Engineer: What surface does the binder cover on this limonene-1,2-epoxide hydrolase from Actinomycetota?

The target is: MSEPHVSPEPPASSGPDPKPNPGPDSGTDTDTSSASEPRAVVRAFLTALERLDADAALALVSDDVVYQNVPLPPARGRVAVEKQLRWMLRHGTGFEARIHHLAADGPVVLTERTDVLRAGSWEAEFWVCGTFEVRDGRVVLWRDYFDWATFLAASARGAGRALFFQAAAAVAARRRNSP

The 65-residue starting minibinder is: FSFQYVFAAVVLGAAKLLAKRLGDDDDEELRDAIVETARKTVKELMEDDDDDFDYEEFERVVLGL

Computed backbone of the complex, before any changes:
């Protein structure tokens, strides 16, 4: 088993590995663009929402942002989007965006997620596909596609559960306080 | 269209269904607490934005009263 020999390199199947870093004089913004890379921006944006940090999330949003839940008309511009986000984050006690897949096509980021919304004991979980577009390190488009029947059913189950537990607790408290 | 109206309608609708499931004779106190809790929740959801929001008309439409 000592047949030596590797004559010259295997053919193209070895692929270039690793890809060379850009040369010293490439002039591309490789080292400054890593935090501005579209996937990184989208992850940071969703992470800010998971922290319920409206200021951090809005710092990653452009002035001309478009937010849409298909098929409804979009909210356009930072002011309109800020109003909706602050309302959601004021009334919510939790948000989760469980990313299953995240892929970039140039400035466009495609996500498949399971989102969870929480407000106290209320919880609604739903599957969503979302398209983002990133420009200059900021989100210019956030467009979500989800099944509205599934979303409304999850929301109603959450509401029913939360109402029942809150009402039952209120009744129990009245009964304990009744001399 | 606003999510606050969607969630308000969902809360009132869920309360109506729960109160119906409890029936007329079972646990009237719990049924009344469910409806009152739902009304408080809707007021909280709408309070940021609309002094002129007619809570009684909205409840009448959604609850069928």
């Amino acid at each position: 088993m000592s047949e030596p020999h590797v004559s010259p390199e295997p053919p193209a199947s070895s692929g270039p590995d690793p890809k060379p870093n850009p040369g010293p004089d490439s002039g591309t913004d490789t080292d400054t663009s890593s935090a501005s890379e579209p996937r990184a921006v989208v992850r940071a944006f969703l992470t800010a929402l998971e922290r319920l940090d409206a200021d951090a999330a809005l710092a990653l949003v452009s002035d001309d942002v478009v937010y849409q839940n298909v098929p409804l008309p979009p909210a356009r511009g930072r002011v309109a989007v800020e109003k909706q986000l602050r309302w959601m984050l004021r009334h919510g006690t939790g948000f989760e965006a469980r990313i299953h897949h995240l892929a970039a096509d140039g400035p466009v980021v495609l996500t498949e997620r399971t989102d969870v919304l929480r407000a106290g004991s209320w919880e609604a979980e739903f599957w969503v596909c979302g398209t983002f577009e990133v420009r200059d390190g900021r989100v210019v488009l956030w467009r979500d596609y989800f099944d509205w029947a599934t979303f409304l059913a999850a929301s109603a189950r959450g509401a029913g559960r939360a109402l029942f537990f809150q009402a039952a607790a209120a009744v129990a408290a009245r009964r304990r306080n009744s001399p | 269209f606003s999510f606050q109206y969607v969630f308000a309608a969902v809360v009132l609708g869920a309360a109506k269904l729960l109160a119906k499931r409890l029936g007329d004779d079972d646990d009237e106190e719990l049924r009344d607490a469910i409806v009152e809790t739902a009304r408080k929740t809707v007021k909280e959801l709408m309070e940021d934005d609309d002094d002129d929001f007619d809570y009684e008309e909205f409840e009448r439409v959604v609850l069928g009263l």

Analyst: A largely helical, hydrophobic surface, including target W87, W148, F151, L163 and F164, bordered by basic K83, R90 and R175. All structures and outcomes here are computed, not measured. Each round is compared with the reference, the best design so far. Mutated residues are always the binder's, and their contacts the target's.

Engineer: First comes A33P/I34V, in helix 2, where both residues touch A167. Claim: the variant is a better predicted binder. Agree or disagree?

Analyst: Disagree; it is predicted to bind far worse, with no reliable placement on the target. Proline probably disrupts the helix, though I34V may contribute.

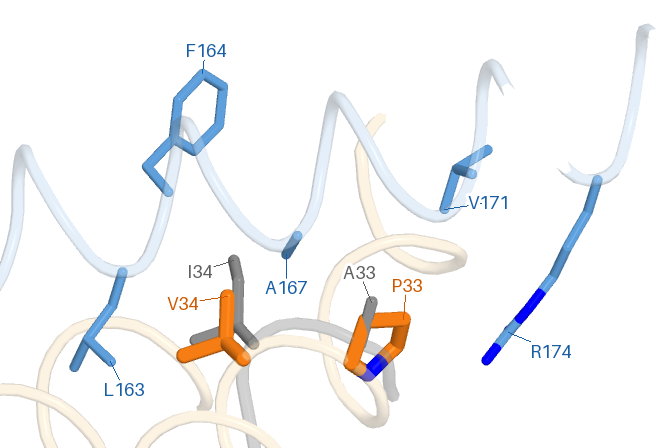
A33P/I34V near target L163, A167 and V171, with old side chains gray, new ones orange and target residues blue. Here and below, any dashes link polar atoms that lie close in one sampled model; the text goes by what most predictions agree on, which may be fewer bonds.

Engineer: In helix 1, F3 contacts N69, W148 and F151; in helix 2, E44 grazes H91. Might F3M/E44S be expected to bind more poorly?

Analyst: No; it should bind better, and becomes the reference. Both positions keep their partners, and binder F1 gains P73. Flexible methionine may fit among the aromatics more easily, but the credit cannot be divided.

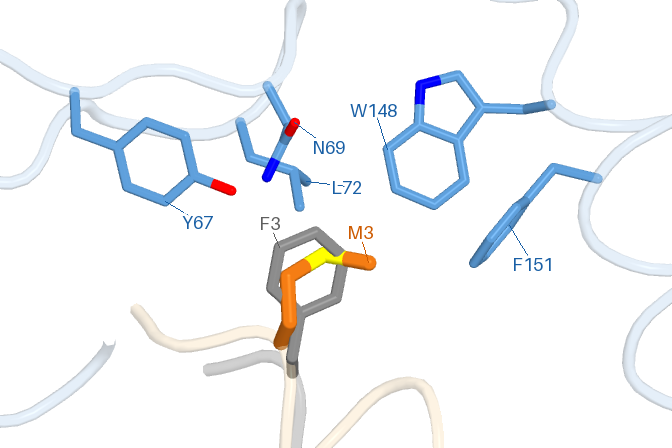
F3M beside target N69, W148 and F151.

Engineer: Helix 2's L30 rests on F164, A167 and A168, and D49 pairs with K83. Tell me if L30Q/D49N compromises predicted binding.

Analyst: Yes, severely. Q30 retains only F164, N49 loses the salt bridge, and binder E29 loses its pairing with R174. A polar amide likely suits that hydrophobic patch poorly.

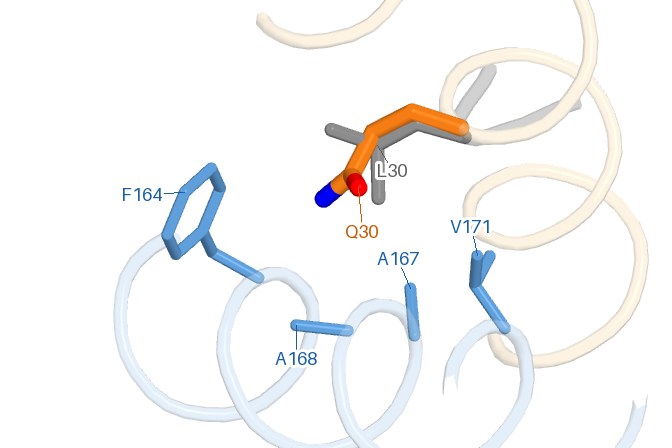
L30Q against target F164, A167 and A168.

Engineer: Q4, early in helix 1, touches W87; T37, in helix 2, touches L163 and Q166. Does Q4P/T37Q leave modelled binding unchanged?

Analyst: No, it goes down. P4 keeps W87, while Q37 trades L163 for A167. Losing threonine's compact contact with leucine could be the cost.

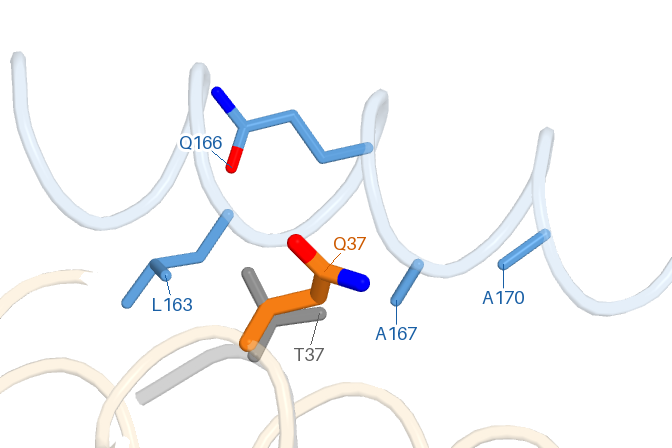
T37Q near target L163, Q166 and A167.

Engineer: In helix 2, A38 meets L163, and L45 lies against W87 and H91, with a backbone hydrogen bond to W87. If A38R/L45N went in, would the modelled complex be more or less stable?

Analyst: Much less stable, with no dependable binding arrangement. Arginine may crowd L163, and asparagine would cover the aromatic rings poorly.

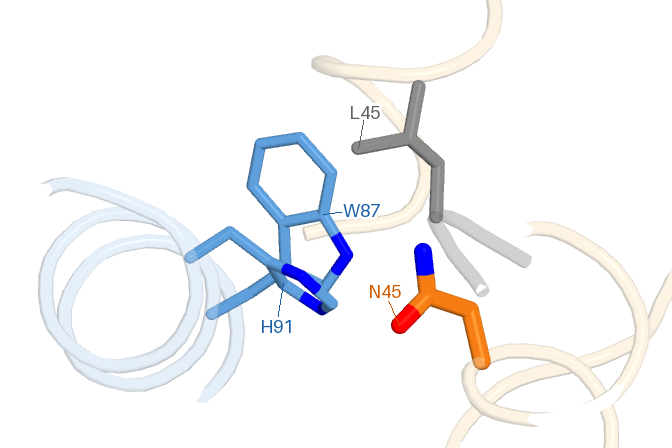
L45N by target W87 and H91, with the variant laid onto the earlier design's pose.

Engineer: Terminal F1 touches L72 and P73, and helix 1's V6 touches W148. Claim: F1W/V6L improves predicted binding. Agree?

Analyst: Disagree; it comes out far worse. Those contacts survive and L6 adds L152, so contacts don't explain the drop. The extra bulk may fit poorly.

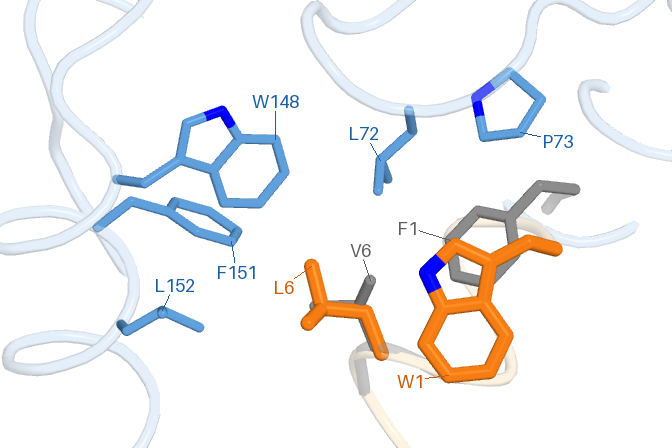
F1W/V6L among target L72, P73, W148 and L152.

Engineer: Helix 1's L18 contacts G160 and F164, and L45 still sits on W87 and H91. Might L18V/L45K be expected to bind more poorly?

Analyst: Yes, poorer binding is expected. V18 keeps its partners; K45 keeps H91 and the hydrogen bond but stops packing against W87. Binder I34 gains F164, yet binder F7 loses W122 and F151, suggesting a loosened aromatic cluster.

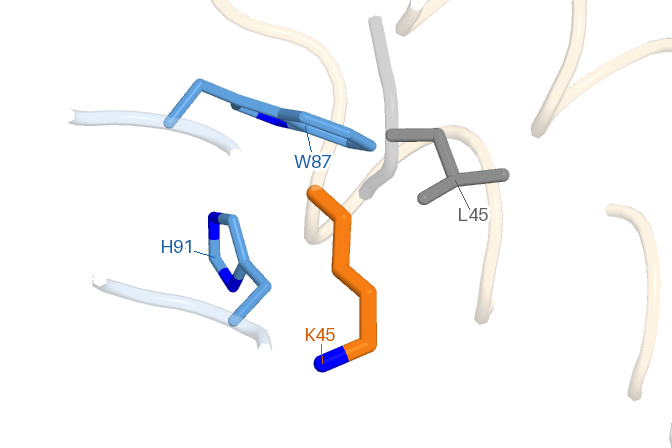
L45K beside target W87 and H91.

Engineer: Helix 2's E29 touches V171 and pairs with R174 and R175; L30 covers F164, A167 and A168. Tell me if E29M/L30A compromises modelled binding.

Analyst: Yes, heavily. M29 touches V171 and R175 but cannot form salt bridges, and A30 only brushes V171. Binder L18 and A38 lose contacts too. Removing both charge and hydrophobic bulk probably unseats this end.

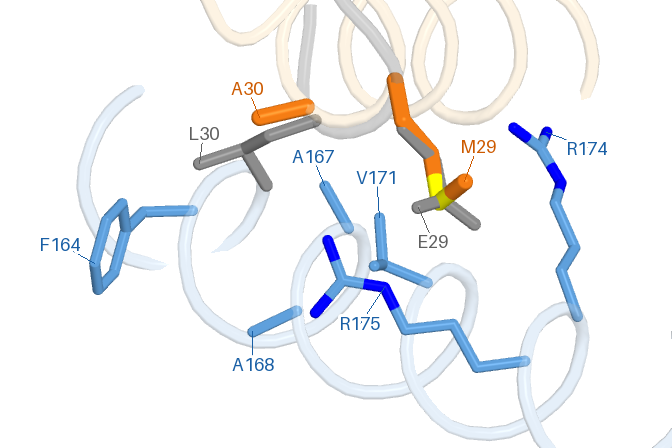
E29M/L30A near target F164, A167, V171, R174 and R175.

Engineer: A33 sits against A167, and D48, late in helix 2, pairs with R90. Does A33S/D48N leave predicted binding unchanged?

Analyst: No, it falls. S33 keeps its contact and adds a hydrogen bond to A167's backbone, but N48 lets go of the target. The new bond apparently cannot offset the lost salt bridge, or serine weakens the helix.

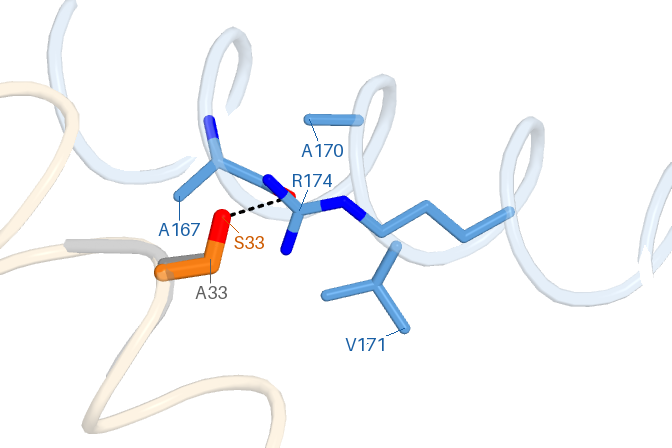
A33S beside target A167 and V171.

Engineer: F1 touches L72 and P73, I34 touches A167, and helix 3's E59 has no lasting contact. With F1L/I34A/E59K, would the modelled complex be more or less stable?

Analyst: More stable, so this becomes the reference. L1 only skims the same partners, A34 skims L163 and A167, and K59 stays clear. Binder L18 swaps G160 for L163, which binder V11 releases. Smaller side chains may let the helices settle, though no mutation is isolated.

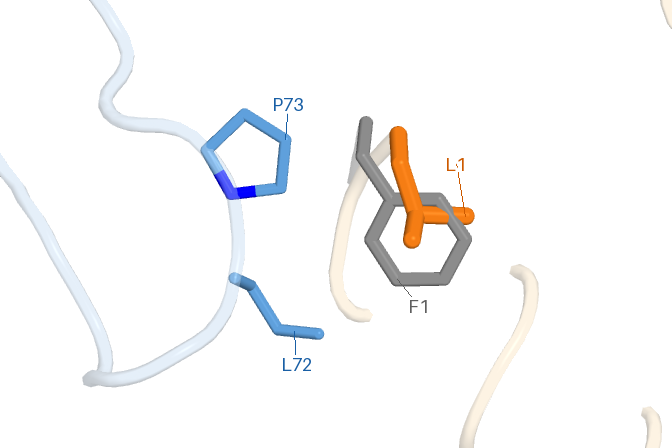
F1L next to target L72 and P73.

Engineer: Neither D24, ending helix 1, nor K59 holds a target contact. Claim: D24E/K59E is a better predicted binder. Agree?

Analyst: Disagree; it's about equal, and the reference stays. Neither glutamate engages the target. Since undoing E59K costs nothing apparent, the previous gain more likely came from F1L or I34A.

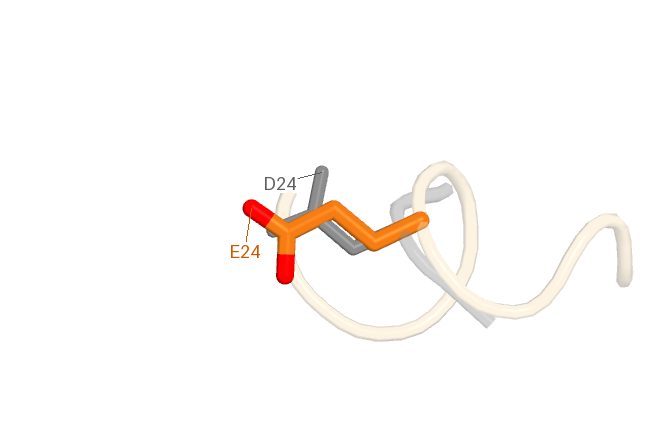
D24E, with no target residue close enough to draw.

Engineer: Q4 touches W87, while loop residue D26 has no stable partner. Might Q4P/D26G be expected to bind more poorly?

Analyst: No; it should bind better, and is the new reference. P4 keeps W87, G26 stays free, and binder M3 gains L72. Proline is often tolerated at a helix's start, and glycine may ease the loop. This points to T37Q in the earlier Q4P loss, though the backgrounds differ.

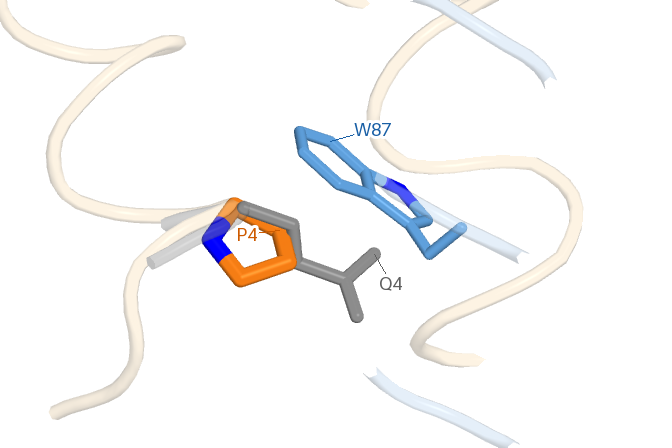
Q4P against target W87.

Engineer: V6 touches W148, and loop residue D54 has no persistent contact. Tell me if V6I/D54N compromises predicted binding.

Analyst: Yes, it does. I6 keeps W148 and N54 stays free. Binder S44 and E47 gain polar links to H91 and R90, but binder M3 loses N69 and L72, and binder F7 loses L117. Extra bulk at position 6 may displace helix 1.

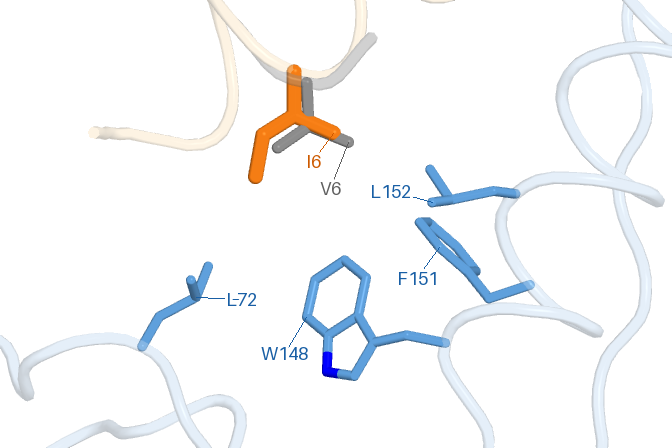
V6I near target W148, F151 and L152.

Engineer: Helix 1's F7 nestles among W87, L117, W122 and F151. E29 pairs with R174 and R175, and D48 with R90. Does F7H/E29D/D48N leave modelled binding unchanged?

Analyst: No, it drops sharply, and the binder's position becomes uncertain. A more polar ring in a hydrophobic pocket, a shorter acid and a lost charge could each contribute.

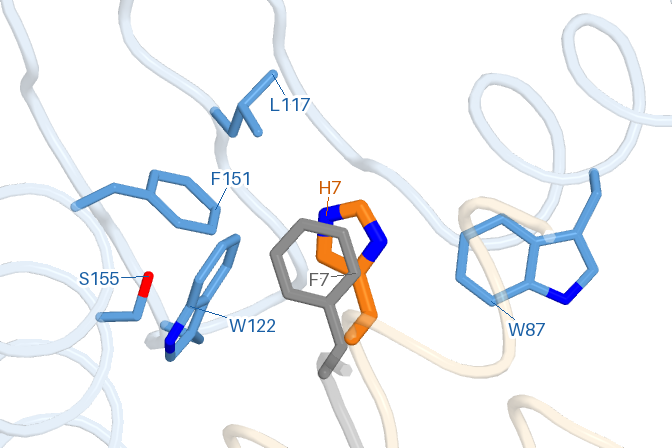
F7H among target W87, L117, W122 and F151.

Engineer: F7 fills that pocket, and T37 touches L163 and Q166. With F7I/T37Y, would the modelled complex be more or less stable?

Analyst: Less stable. Y37 keeps both partners and binder D49 gains a backbone hydrogen bond with K83, but I7 holds only F151. Isoleucine probably lacks the ring's reach.

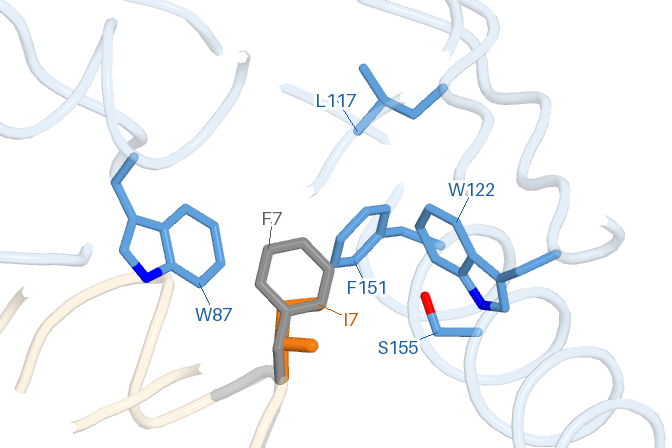
F7I within the pocket of target W87, L117, W122 and F151.

Engineer: On helix 1, V10 meets S155 and A156, and L22 meets F164. Claim: V10T/L22K improves predicted binding. Agree?

Analyst: Disagree; it is far worse, with no trustworthy docking. Both mutations put polar groups where hydrophobic ones packed, a plausible cause.

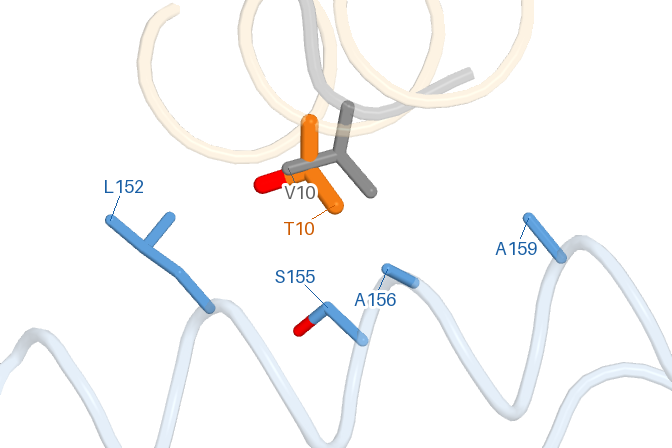
V10T beside target S155 and A156.

Engineer: M3 contacts N69, L72, W148 and F151, while helix 1's A15 brushes L163. Might M3L/A15Q be expected to bind more poorly?

Analyst: Yes, weaker binding is expected. Q15 still brushes L163, but L3 merely grazes Y67, N69, Q84 and M88, and binder F7 loses L117. Branched leucine may not fit where methionine's slender chain does.

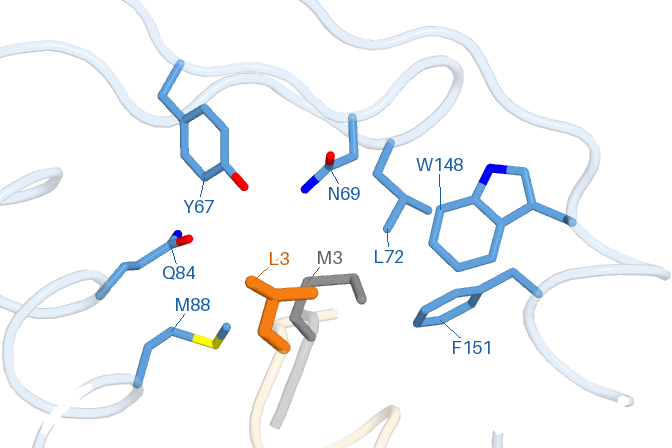
M3L near target Y67, N69, M88, W148 and F151.

Engineer: P4 touches W87, and L45 touches W87 and H91. Tell me if P4N/L45A compromises predicted binding.

Analyst: Yes, greatly. Both keep W87, and the backbone hydrogen bond survives, but A45 loses H91 and binder M3 loses N69, L72 and W148. Shrinking one side chain and making the other polar may unsettle the packing around W87.

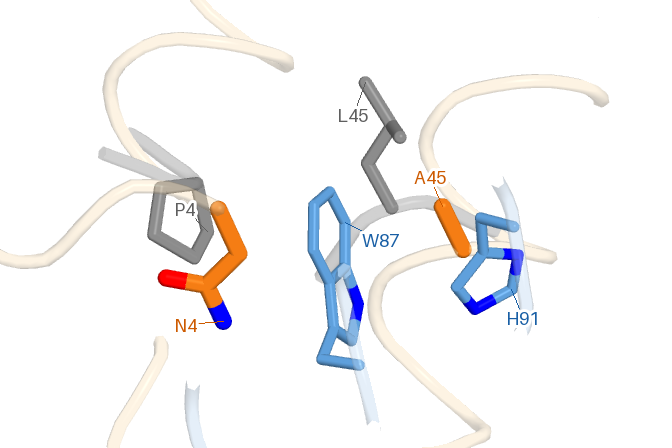
P4N/L45A around target W87 and H91.

Engineer: Which design is best overall?

Analyst: The reference from round 12, carrying F1L/F3M/Q4P/D26G/I34A/E44S/E59K. It is predicted to bind far better than the start, with a confidently modelled interface.

Its sequence is: LSMPYVFAAVVLGAAKLLAKRLGDDGDEELRDAAVETARKTVKSLMEDDDDDFDYEEFKRVVLGL

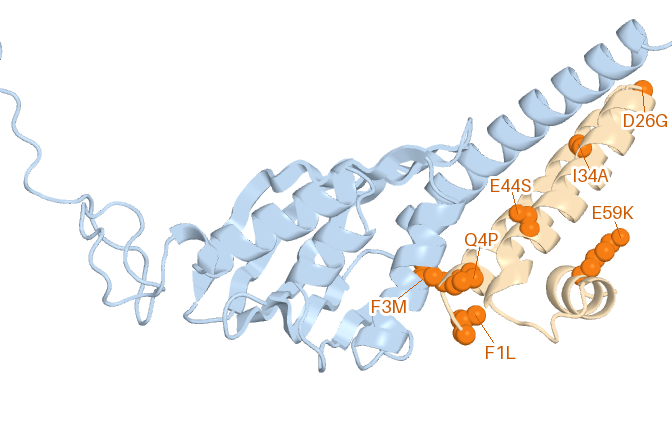
The final complex, with the target pale blue, the binder pale orange and side chains differing from the start as orange spheres.

Engineer: What does this target want from a binder?

Analyst: The predictions favor closely fitted hydrophobic side chains flanked by acids, although mutations came in groups, so individual roles are inferred. On binder helix 1, they favor methionine at 3 against target W148 and F151, valine at 6, and phenylalanine at 7 in the target's W87, L117, W122 and F151 pocket. Binder V10, L18 and L22 continue that hydrophobic face.

On helix 2, they favor leucine at 30 against target F164 and A167, leucine at 45 against target W87 and H91, and compact residues at 33, 34, 37 and 38. Binder E29 and D48 supply the charges, pairing with target R174 and R175, and with R90, respectively.

They argue against polar replacements on the hydrophobic face, shrinking binder L30 or L45, neutralizing those acids, enlarging positions 1 and 6, and placing proline within helix 2, although it is tolerated at the start of helix 1.